# A nanobody against a DUF3081 protein from Hyphomicrobiales

The target was a DUF3081 domain-containing protein from Hyphomicrobiales, possibly a single domain of it. Its site combined a largely hydrophobic helical face with neighbouring strands and a polar loop.

Target sequence: MTKPISRPRNILDILAFLESLRETNIHFSLRSSRDDSISVDFTLVGCRVEVDFFEDHIEFSYFKGDEGVERDWKIMEQLLNDHWSDD

Starting nanobody (VHH): QVQLVESGGGVVQAGGSLRLSCAASGSTSGIILMAWYRQAPGNVRRLVAAIIAKSGGSNYEDSVRGRFTISRDNAENTVSLQMNSLKPEDTAIYYCNVLQIDRALGEAYQSWGQGTQVTVSS

Folding the sequences together gives this model.
Amino acid sequence: MTKPISRPRNILDILAFLESLRETNIHFSLRSSRDDSISVDFTLVGCRVEVDFFEDHIEFSYFKGDEGVERDWKIMEQLLNDHWSDD
Amino acid sequence: QVQLVESGGGVVQAGGSLRLSCAASGSTSGIILMAWYRQAPGNVRRLVAAIIAKSGGSNYEDSVRGRFTISRDNAENTVSLQMNSLKPEDTAIYYCNVLQIDRALGEAYQSWGQGTQVTVSS
């Protein structure tokens, strides 16, 4: 079982988050559409994910047929667990 | 496009201090984070400290908290790492890193310096 990815709090945690994705071989891209945030885009099994890092918080969205914005990180933990379990 | 040049590395006795400096030049607009990483022989490169360019908020790896201080000079686009109470396990190549936005392309990317060696003898 891989180490749990710690919940990022804000943009100070982005570098550790990227390293966790690299260690688990999850490819990502970085974008910016705003002056105060950076978006990390990646694909999990059956799901496209965007995590947005701000100075004081994070947000994420995912598409699995019904797009929405989430702040409940337990959902992210489940998506990551499903990805690691599904070869 | 950004050029990062580290300086200040060297050989020091355990318990001693060093100050690393990293000057950013070239395309320096859009810098969001500045950071120091280190890589000991046979190990992966690991984050040591990071600082938010605008606010100065910072964070540290647990093993250096209280001994190392990251700081930056807005006027010079320079990030520094003051390393006190150095231990042999701090021996590594230290790398400067910036995370920056290219607003014209809507992209963000990391840039790396060439590294500076720090050796702490017992």
């Amino acid at each position: 079982m891989t180490k749990p990815i710690s919940r990022p709090r804000n943009i100070l945690d982005i570098l550790a988050f990227l390293e966790s994705l690299r260690e688990t071989n999850i490819h990502f891209s970085l974008r910016s559409s705003r002056d105060d945030s950076i978006s990390v885009d990646f694909t999990l099994v059956g799901c496209r994910v965007e995590v947005d890092f701000f100075e004081d918080h994070i947000e994420f969205s995912y598409f699995k047929g019904d797009e929405g914005v989430e702040r409940d990180w337990k959902i992210m933990e489940q998506l990551l667990n499903d990805h690691w379990s599904d070869d | 496009q950004v050029q990062l040049v580290e300086s200040g590395g060297g050989v020091v006795q355990a318990g001693g201090s060093l100050r690393l400096s990293c000057a950013a030049s070239g395309s320096t607009s859009g810098i969001i984070l500045m950071a120091w990483y280190r890589q000991a022989p046979g190990n992966v490169r690991r984050l040591v400290a990071a600082i938010i360019a605008k606010s100065g908020g910072s964070n540290y790896e647990d093993s250096v908290r209280g001994r190392f201080t990251i700081s930056r000079d807005n006027a010079e686009n320079t990030v520094s790492l003051q390393m006190n109470s150095l231990k042999p396990e701090d021996t590594a190549i230290y790398y400067c890193n910036v995370l920056q936005i290219d607003r014209a392309l809507g992209e963000a990317y990391q840039s790396w310096g060439q590294g500076t060696q720090v050796t702490v003898s017992s």

Residues are numbered sequentially along each chain, not by an antibody scheme. All structures and effects of mutations were inferred by computation, and none was measured.

At the start, the nanobody's CDR1, CDR2 and framework covered the target's Ile11, Leu12 and Leu15. CDR3 lay across target Ile38 and made backbone hydrogen bonds with Leu30 and Ser32. Each trial mutated the best nanobody so far, the template, and was compared with it.

## The CDR3 margin and CDR2

Trial 1 put Asn97→Ser and Tyr109→Phe into CDR3, and was predicted to leave binding about as it was. Asn97 had only grazed target Leu15, and serine made no lasting contact. Either aromatic ring at 109 just brushed target Leu30, so the hydroxyl apparently contributed little. The template stayed.

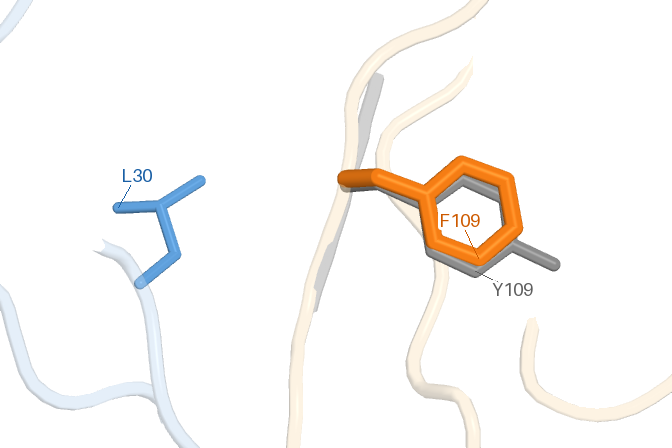
Tyr109→Phe beside target Leu30, with the old side chain gray, the new one orange and target residues blue. Each close-up shows one of several predicted models, with close polar atoms joined by dashes; the description keeps to bonds found in a majority of the models.

In trial 2, Ile52→Val and Gly57→Ala in CDR2 seemed to help predicted binding. Valine kept isoleucine's packing on target Ile11 and Leu12 but no longer reached Glu55, perhaps sparing that carboxylate a greasy neighbour. Ala57, like glycine, hardly met Leu12. In the framework, Leu47 gained packing on target Ala16 and a backbone hydrogen bond to Glu19, while Tyr37 left Leu15. The pair became part of the template.

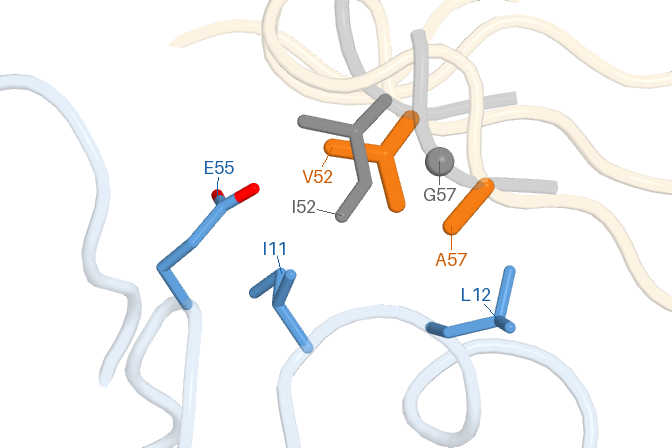
Ile52→Val and Gly57→Ala with target Ile11, Leu12 and Glu55.

The variant of trial 3, Val52→Ile with Ser58→Tyr, was predicted to bind more weakly. Ile52 again reached target Glu55, and binder Leu47 lost its bond to Glu19, although Leu99 picked up target Leu15. Tyr58 skimmed Leu12 just as serine had, so the contacts pointed more towards position 52. Neither mutation was kept.

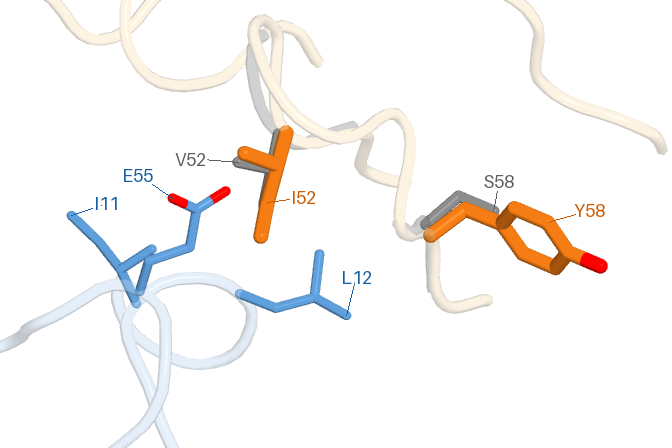
Val52→Ile and Ser58→Tyr with target Ile11, Leu12 and Glu55.

## The hydrophobic centre

Trial 4 introduced Leu33→Trp in CDR1 and Ala50→Trp in CDR2, which greatly weakened predicted binding. Leu33 had nestled against target Ile11, Ile14 and Leu15, while Ala50 had scarcely reached Leu12 and Leu15. The variant could not be placed reliably. Two indoles on the same helix may have crowded it, but either alone could have been responsible.

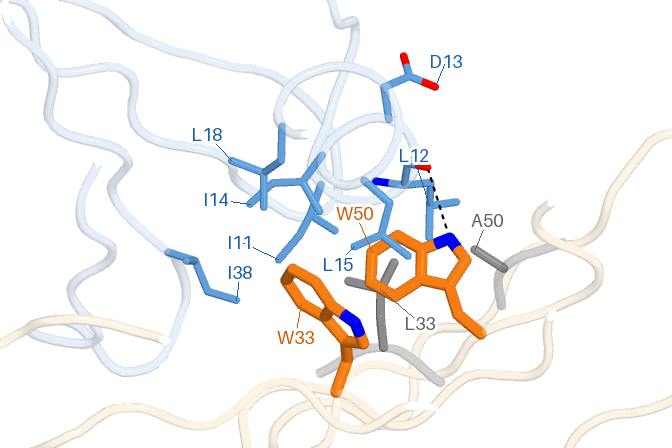
Leu33→Trp and Ala50→Trp with target residues including Ile11, Leu12, Ile14 and Leu15.

Leu99→Gly and Ile101→Val, in trial 5, appeared to hurt predicted binding badly. In CDR3, Leu99 had covered target Ile14 and Ile38, and Ile101 had rested on Ser32, Asp35 and Ile38. No convincing complex emerged. Trimming both plausibly uncovered the hydrophobic patch, and glycine may also have loosened the loop.

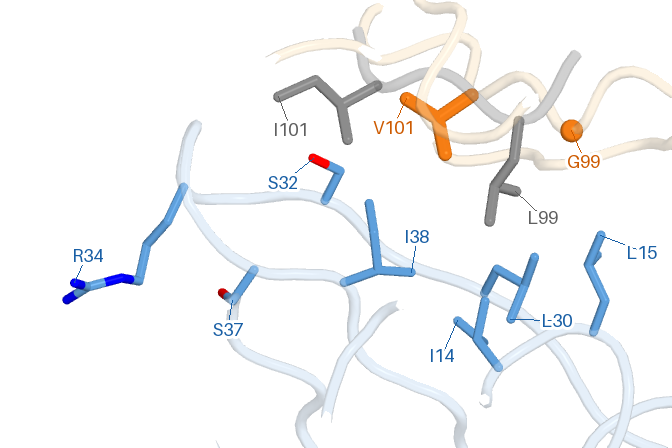
Leu99→Gly and Ile101→Val with target residues including Ile14, Ser32 and Ile38.

Trial 6's variant, Ile32→Val with Val52→Ile, was expected to bind more weakly. In CDR1, Val32 still packed on target Ile11 and Ile38 but fell short of Asp36. As in trial 3, Ile52 touched target Glu55 and the bond from binder Leu47 to Glu19 disappeared. The repetition suggested that valine suited 52 better in this template.

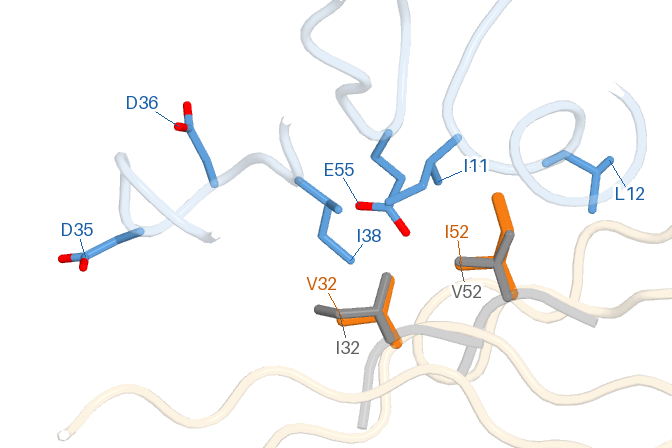
Ile32→Val and Val52→Ile with target residues including Ile11, Asp36, Ile38 and Glu55.

Trial 7 made Ile101→Tyr and Gly106→Asn in CDR3, and predicted binding fell sharply. Ile101 had sat against the target's loop and Ile38, while Gly106 had paired backbone to backbone with Ser32. The variant's placement was uncertain. Tyrosine may have been too large, or the turn may have needed glycine's freedom.

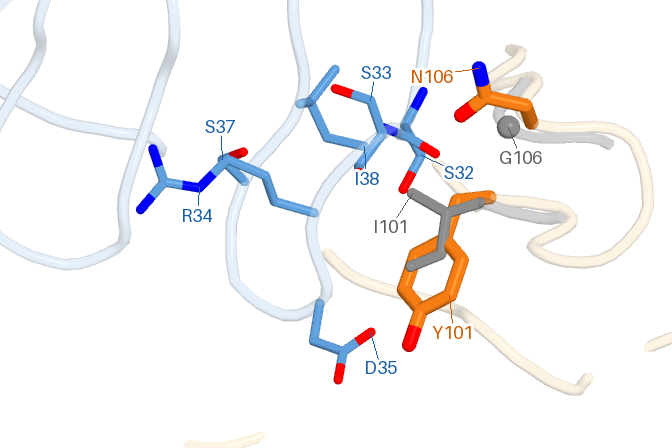
Ile101→Tyr and Gly106→Asn with target Ser32 to Asp35, Ser37 and Ile38.

In trial 8, Ala50→Trp and Val52→Ile looked helpful to predicted binding. Where alanine had hardly touched, Trp50 packed on target Leu12 and Leu15 and hydrogen-bonded to the Leu12 backbone. An indole suits such a spot, offering a broad nonpolar face and an NH donor. Ile52 now packed only on Leu12, clear of Glu55, and binder Leu33 gave up Ile11. Since Ile52 had appeared in weaker variants, tryptophan was the likelier source of the gain, which also cast suspicion on Trp33 in trial 4. Both mutations entered the template.

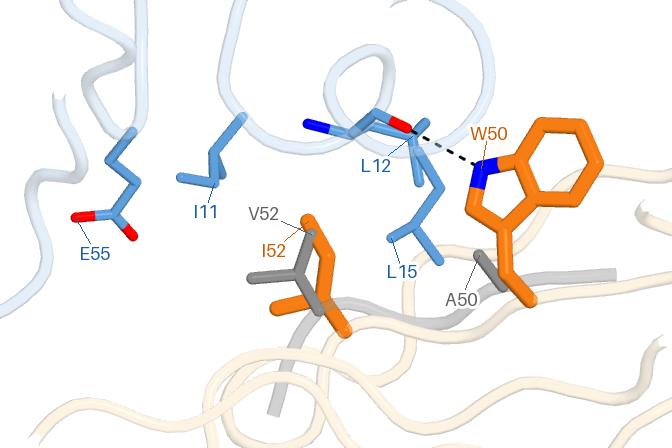
Ala50→Trp and Val52→Ile with target Ile11, Leu12, Leu15 and Glu55.

## CDR3 and the target's Ser32 loop

The trial 9 variant, Ser58→Tyr with Ile101→Ala, was predicted to bind more strongly. Tyr58 remained at the fringe of target Leu12, and Ala101 largely withdrew from Ser32, Asp36 and Ile38. Binder Arg103 exchanged a salt bridge with Asp36 for a hydrogen bond to the Arg34 backbone. Framework Tyr37 packed against target Glu19 and hydrogen-bonded to it, while Leu99 lost Ile38. A small residue at 101 may have let CDR3 settle differently, though its effect was not separated from that of Tyr58. This became the template.

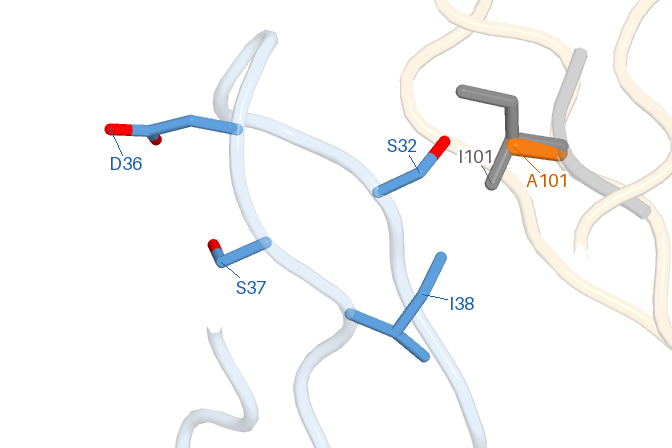
Ile101→Ala with target Ser32, Asp36, Ser37 and Ile38.

Trial 10 tried Tyr58→Ile and Ala101→Gln, which greatly reduced predicted binding. Ile58 stayed marginal to target Leu12. Gln101 added a hydrogen bond to Ser32 and packing on Ile38, but binder Arg103 lost its bonds to the Arg34 and Asp35 backbone, forming a salt bridge with Asp35 instead. Leu47 also left target Ala16. The longer side chain may have won its contacts by displacing better ones.

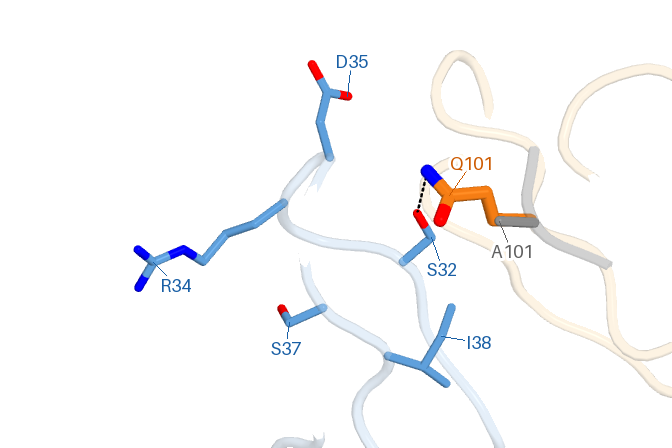
Ala101→Gln with target Ser32, Arg34, Asp35, Ser37 and Ile38.

Tyr58→Phe and Glu107→Pro, in trial 11, seemed very harmful to predicted binding. Phe58 only brushed target Leu12, as tyrosine had. Glu107 had hydrogen-bonded through its backbone to target Ser32, whereas proline, which lacks an amide hydrogen and restricts the chain, merely skimmed Leu30 and Arg31. Binder Leu105 gained packing on Ser33, and Ala108 a backbone bond with Leu30. Against that, Ile32 left target Ile11, and the Tyr37 and Arg103 bonds gained in trial 9 vanished. Proline was the more plausible cause.

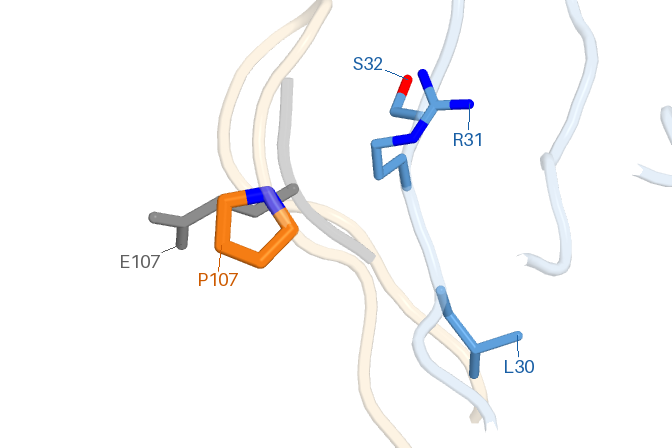
Glu107→Pro with target Leu30, Arg31 and Ser32.

## The helix and the Leu30 strand

Trial 12's variant, Ile32→Asp with Asn97→Thr, was expected to bind far more weakly. Asp32 left target Ile11 for Ile38, setting a charge against a nonpolar side chain, and Thr97 lost a faint contact with Leu15. Binder Leu99 regained Ile38, but Ala108 lost it and Leu47 lost Ala16. Since serine at 97 had been tolerated, the aspartate was the stronger suspect.

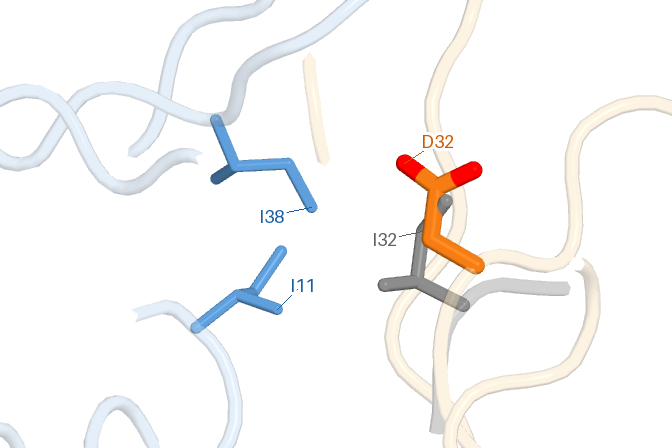
Ile32→Asp with target Ile11 and Ile38.

Trial 13 combined Tyr58→Lys with Ala108→Ser, and predicted binding dropped steeply. Tyr58 had been peripheral to target Leu12, while Ala108 had tucked against Leu30, Arg31 and Ile38. No dependable arrangement was found. A hydroxyl may have been unwelcome in that mostly nonpolar niche, but lysine could not be excused.

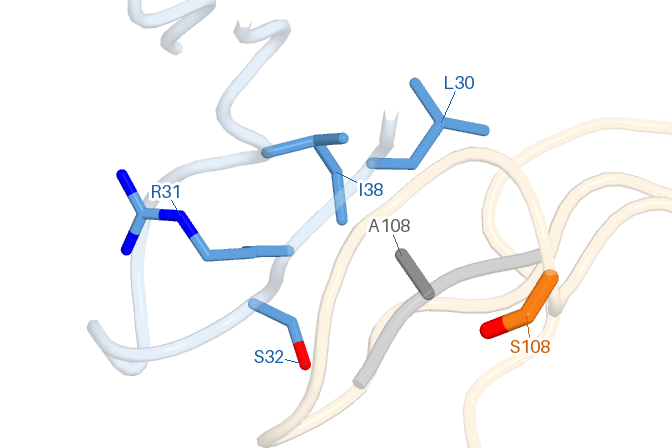
Ala108→Ser, overlaid on the template's pose, with target Leu30, Arg31, Ser32 and Ile38.

In trial 14, Ile52→Met and Asp102→Gly appeared to cost much of the predicted binding. Ile52 had packed on target Leu12, and the backbone of Asp102 had hydrogen-bonded to Ser32. The variant found no well-defined position. Glycine could in principle keep that bond, so added flexibility in CDR3, or a poor fit of unbranched methionine, was only a guess.

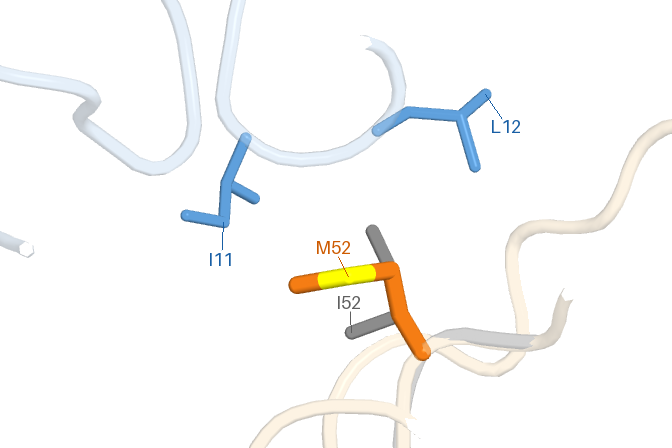
Ile52→Met, overlaid on the template's pose, with target Ile11 and Leu12.

The Ala101→Met and Ala108→Val variant of trial 15 was predicted to bind much more weakly. Met101 pressed on target Ser32, and Val108 added Ser32 to alanine's contacts. As with Gln101, binder Arg103 lost the Arg34 backbone and formed a salt bridge with Asp35. At target Glu19, a salt bridge from framework Arg46 replaced the Tyr37 contacts. Again, a longer residue at 101 seemed to disturb the loop.

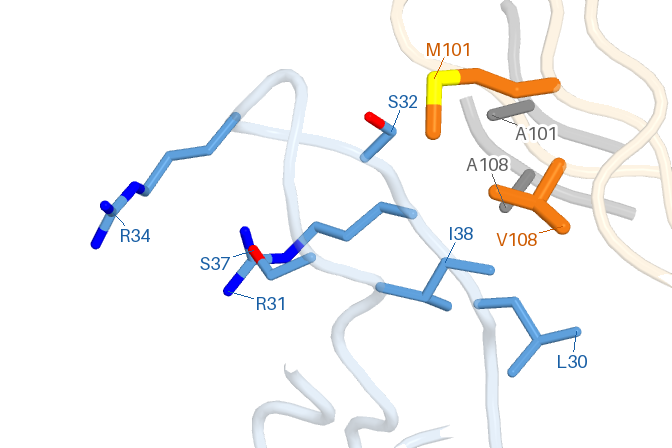
Ala101→Met and Ala108→Val with target residues including Leu30, Ser32, Arg34 and Ile38.

Trial 16 brought Ala35→Trp in CDR1 and Ala108→Arg in CDR3, greatly weakening predicted binding. Ala35 had lain just within reach of target Leu15, and Ala108 against Leu30, Arg31 and Ile38. No trustworthy complex resulted. Either enlargement could have clashed, and arginine would also have brought positive charge near target Arg31.

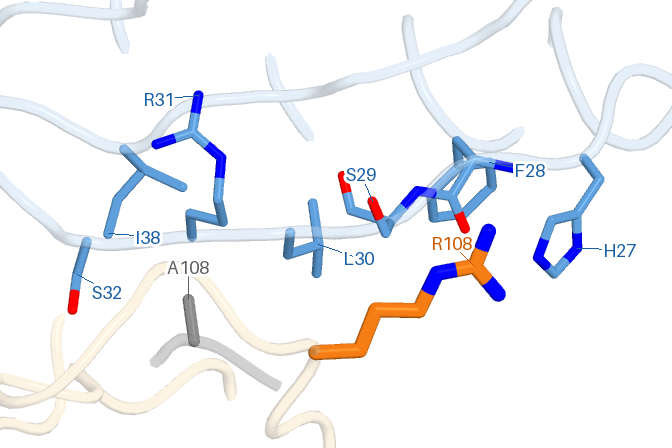
Ala108→Arg, overlaid on the template's pose, with target His27 to Ser32 and Ile38.

Leu33→Tyr and Lys54→Gly, in trial 17, looked very damaging to predicted binding. Leu33 had packed on target Leu15, whereas Lys54 in CDR2 had no persistent partner. The variant could not be positioned with confidence. Together with trial 4, this suggested little room for an aromatic ring at 33, although neither trial tested one alone.

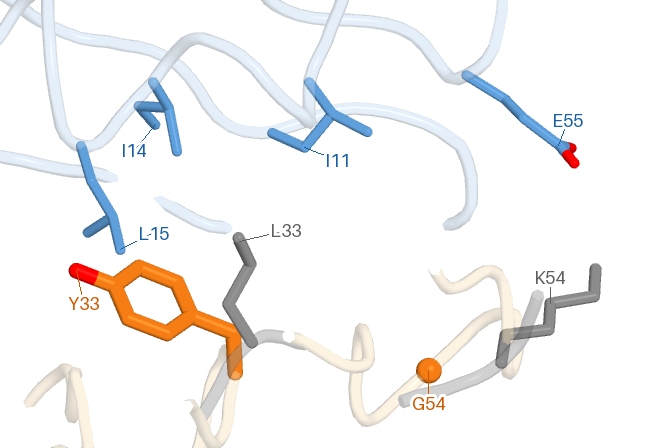
Leu33→Tyr and Lys54→Gly with target Ile11, Ile14, Leu15 and Glu55.

All told, trial 18's Ala108→Val and Gln110→Leu variant was expected to bind about as well as the template. Val108 again added target Ser32, and Leu110 traded glutamine's hydrogen bond to Arg22 for packing on Leu30. Binder Leu47 replaced Tyr37 as Glu19's partner, and Leu99 regained Ile38. The exchanges apparently balanced, and the tolerance of Val108 pointed to Met101 as the problem in trial 15. The template stayed.

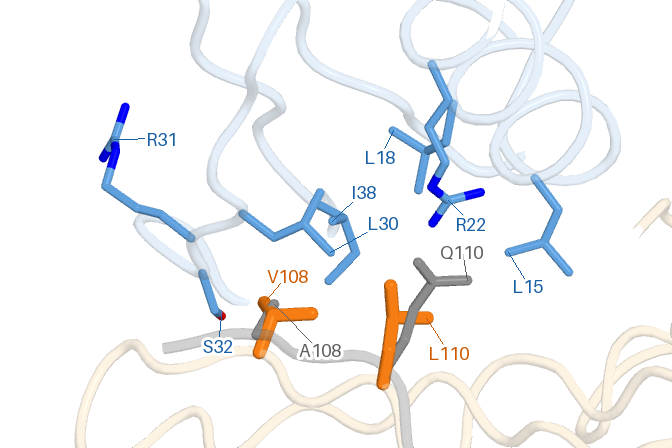
Ala108→Val and Gln110→Leu with target residues including Arg22, Leu30, Ser32 and Ile38.

## The whole interface

The best design was that of trial 9, carrying Ala50→Trp, Gly57→Ala, Ser58→Tyr and Ile101→Ala, with position 52 back at isoleucine. It was predicted to bind far better than the start, with a moderately confident interface.

Final sequence: QVQLVESGGGVVQAGGSLRLSCAASGSTSGIILMAWYRQAPGNVRRLVAWIIAKSGAYNYEDSVRGRFTISRDNAENTVSLQMNSLKPEDTAIYYCNVLQADRALGEAYQSWGQGTQVTVSS

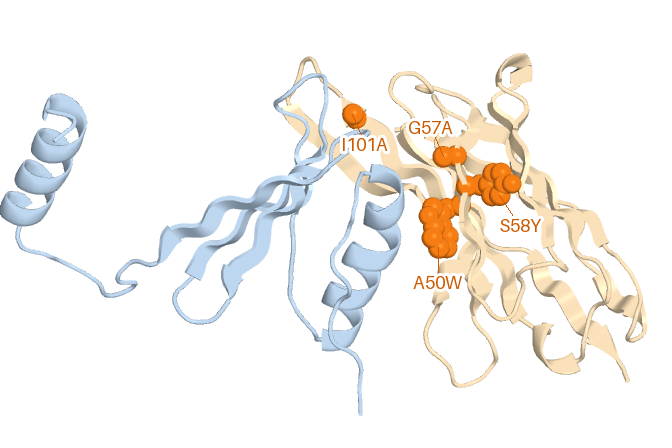
The final complex, target pale blue and nanobody pale orange, with side chains that differ from the start as orange spheres.

On the target's helix, the predictions favored hydrophobic cover: binder Ile32 on Ile11, Leu99 on Ile14, Leu33 and Leu47 on Leu15, and Trp50 across Leu15 and the Leu12 backbone. Position 52 suited a branched aliphatic residue clear of target Glu55. At the rim, binder Tyr37, Arg46 and Gln110 supplied polar partners for Glu19, Glu23 and Arg22, although the Tyr37 and Gln110 bonds looked replaceable.

At the target's loop and strand, they favored backbone bonds from binder residues 102, 106 and 107 to Ser32, with Arg103 reaching the backbone of Arg34, Asp35 and Ser37. Alanine suited 101, and a small nonpolar residue suited 108, against target Leu30 and Ile38.

They disfavored charge at binder position 32, aromatics at 33, glycine at 99, long side chains at 101, proline at 107 and polar residues at 108. Mutations always came in pairs, so each of these preferences remained an inference.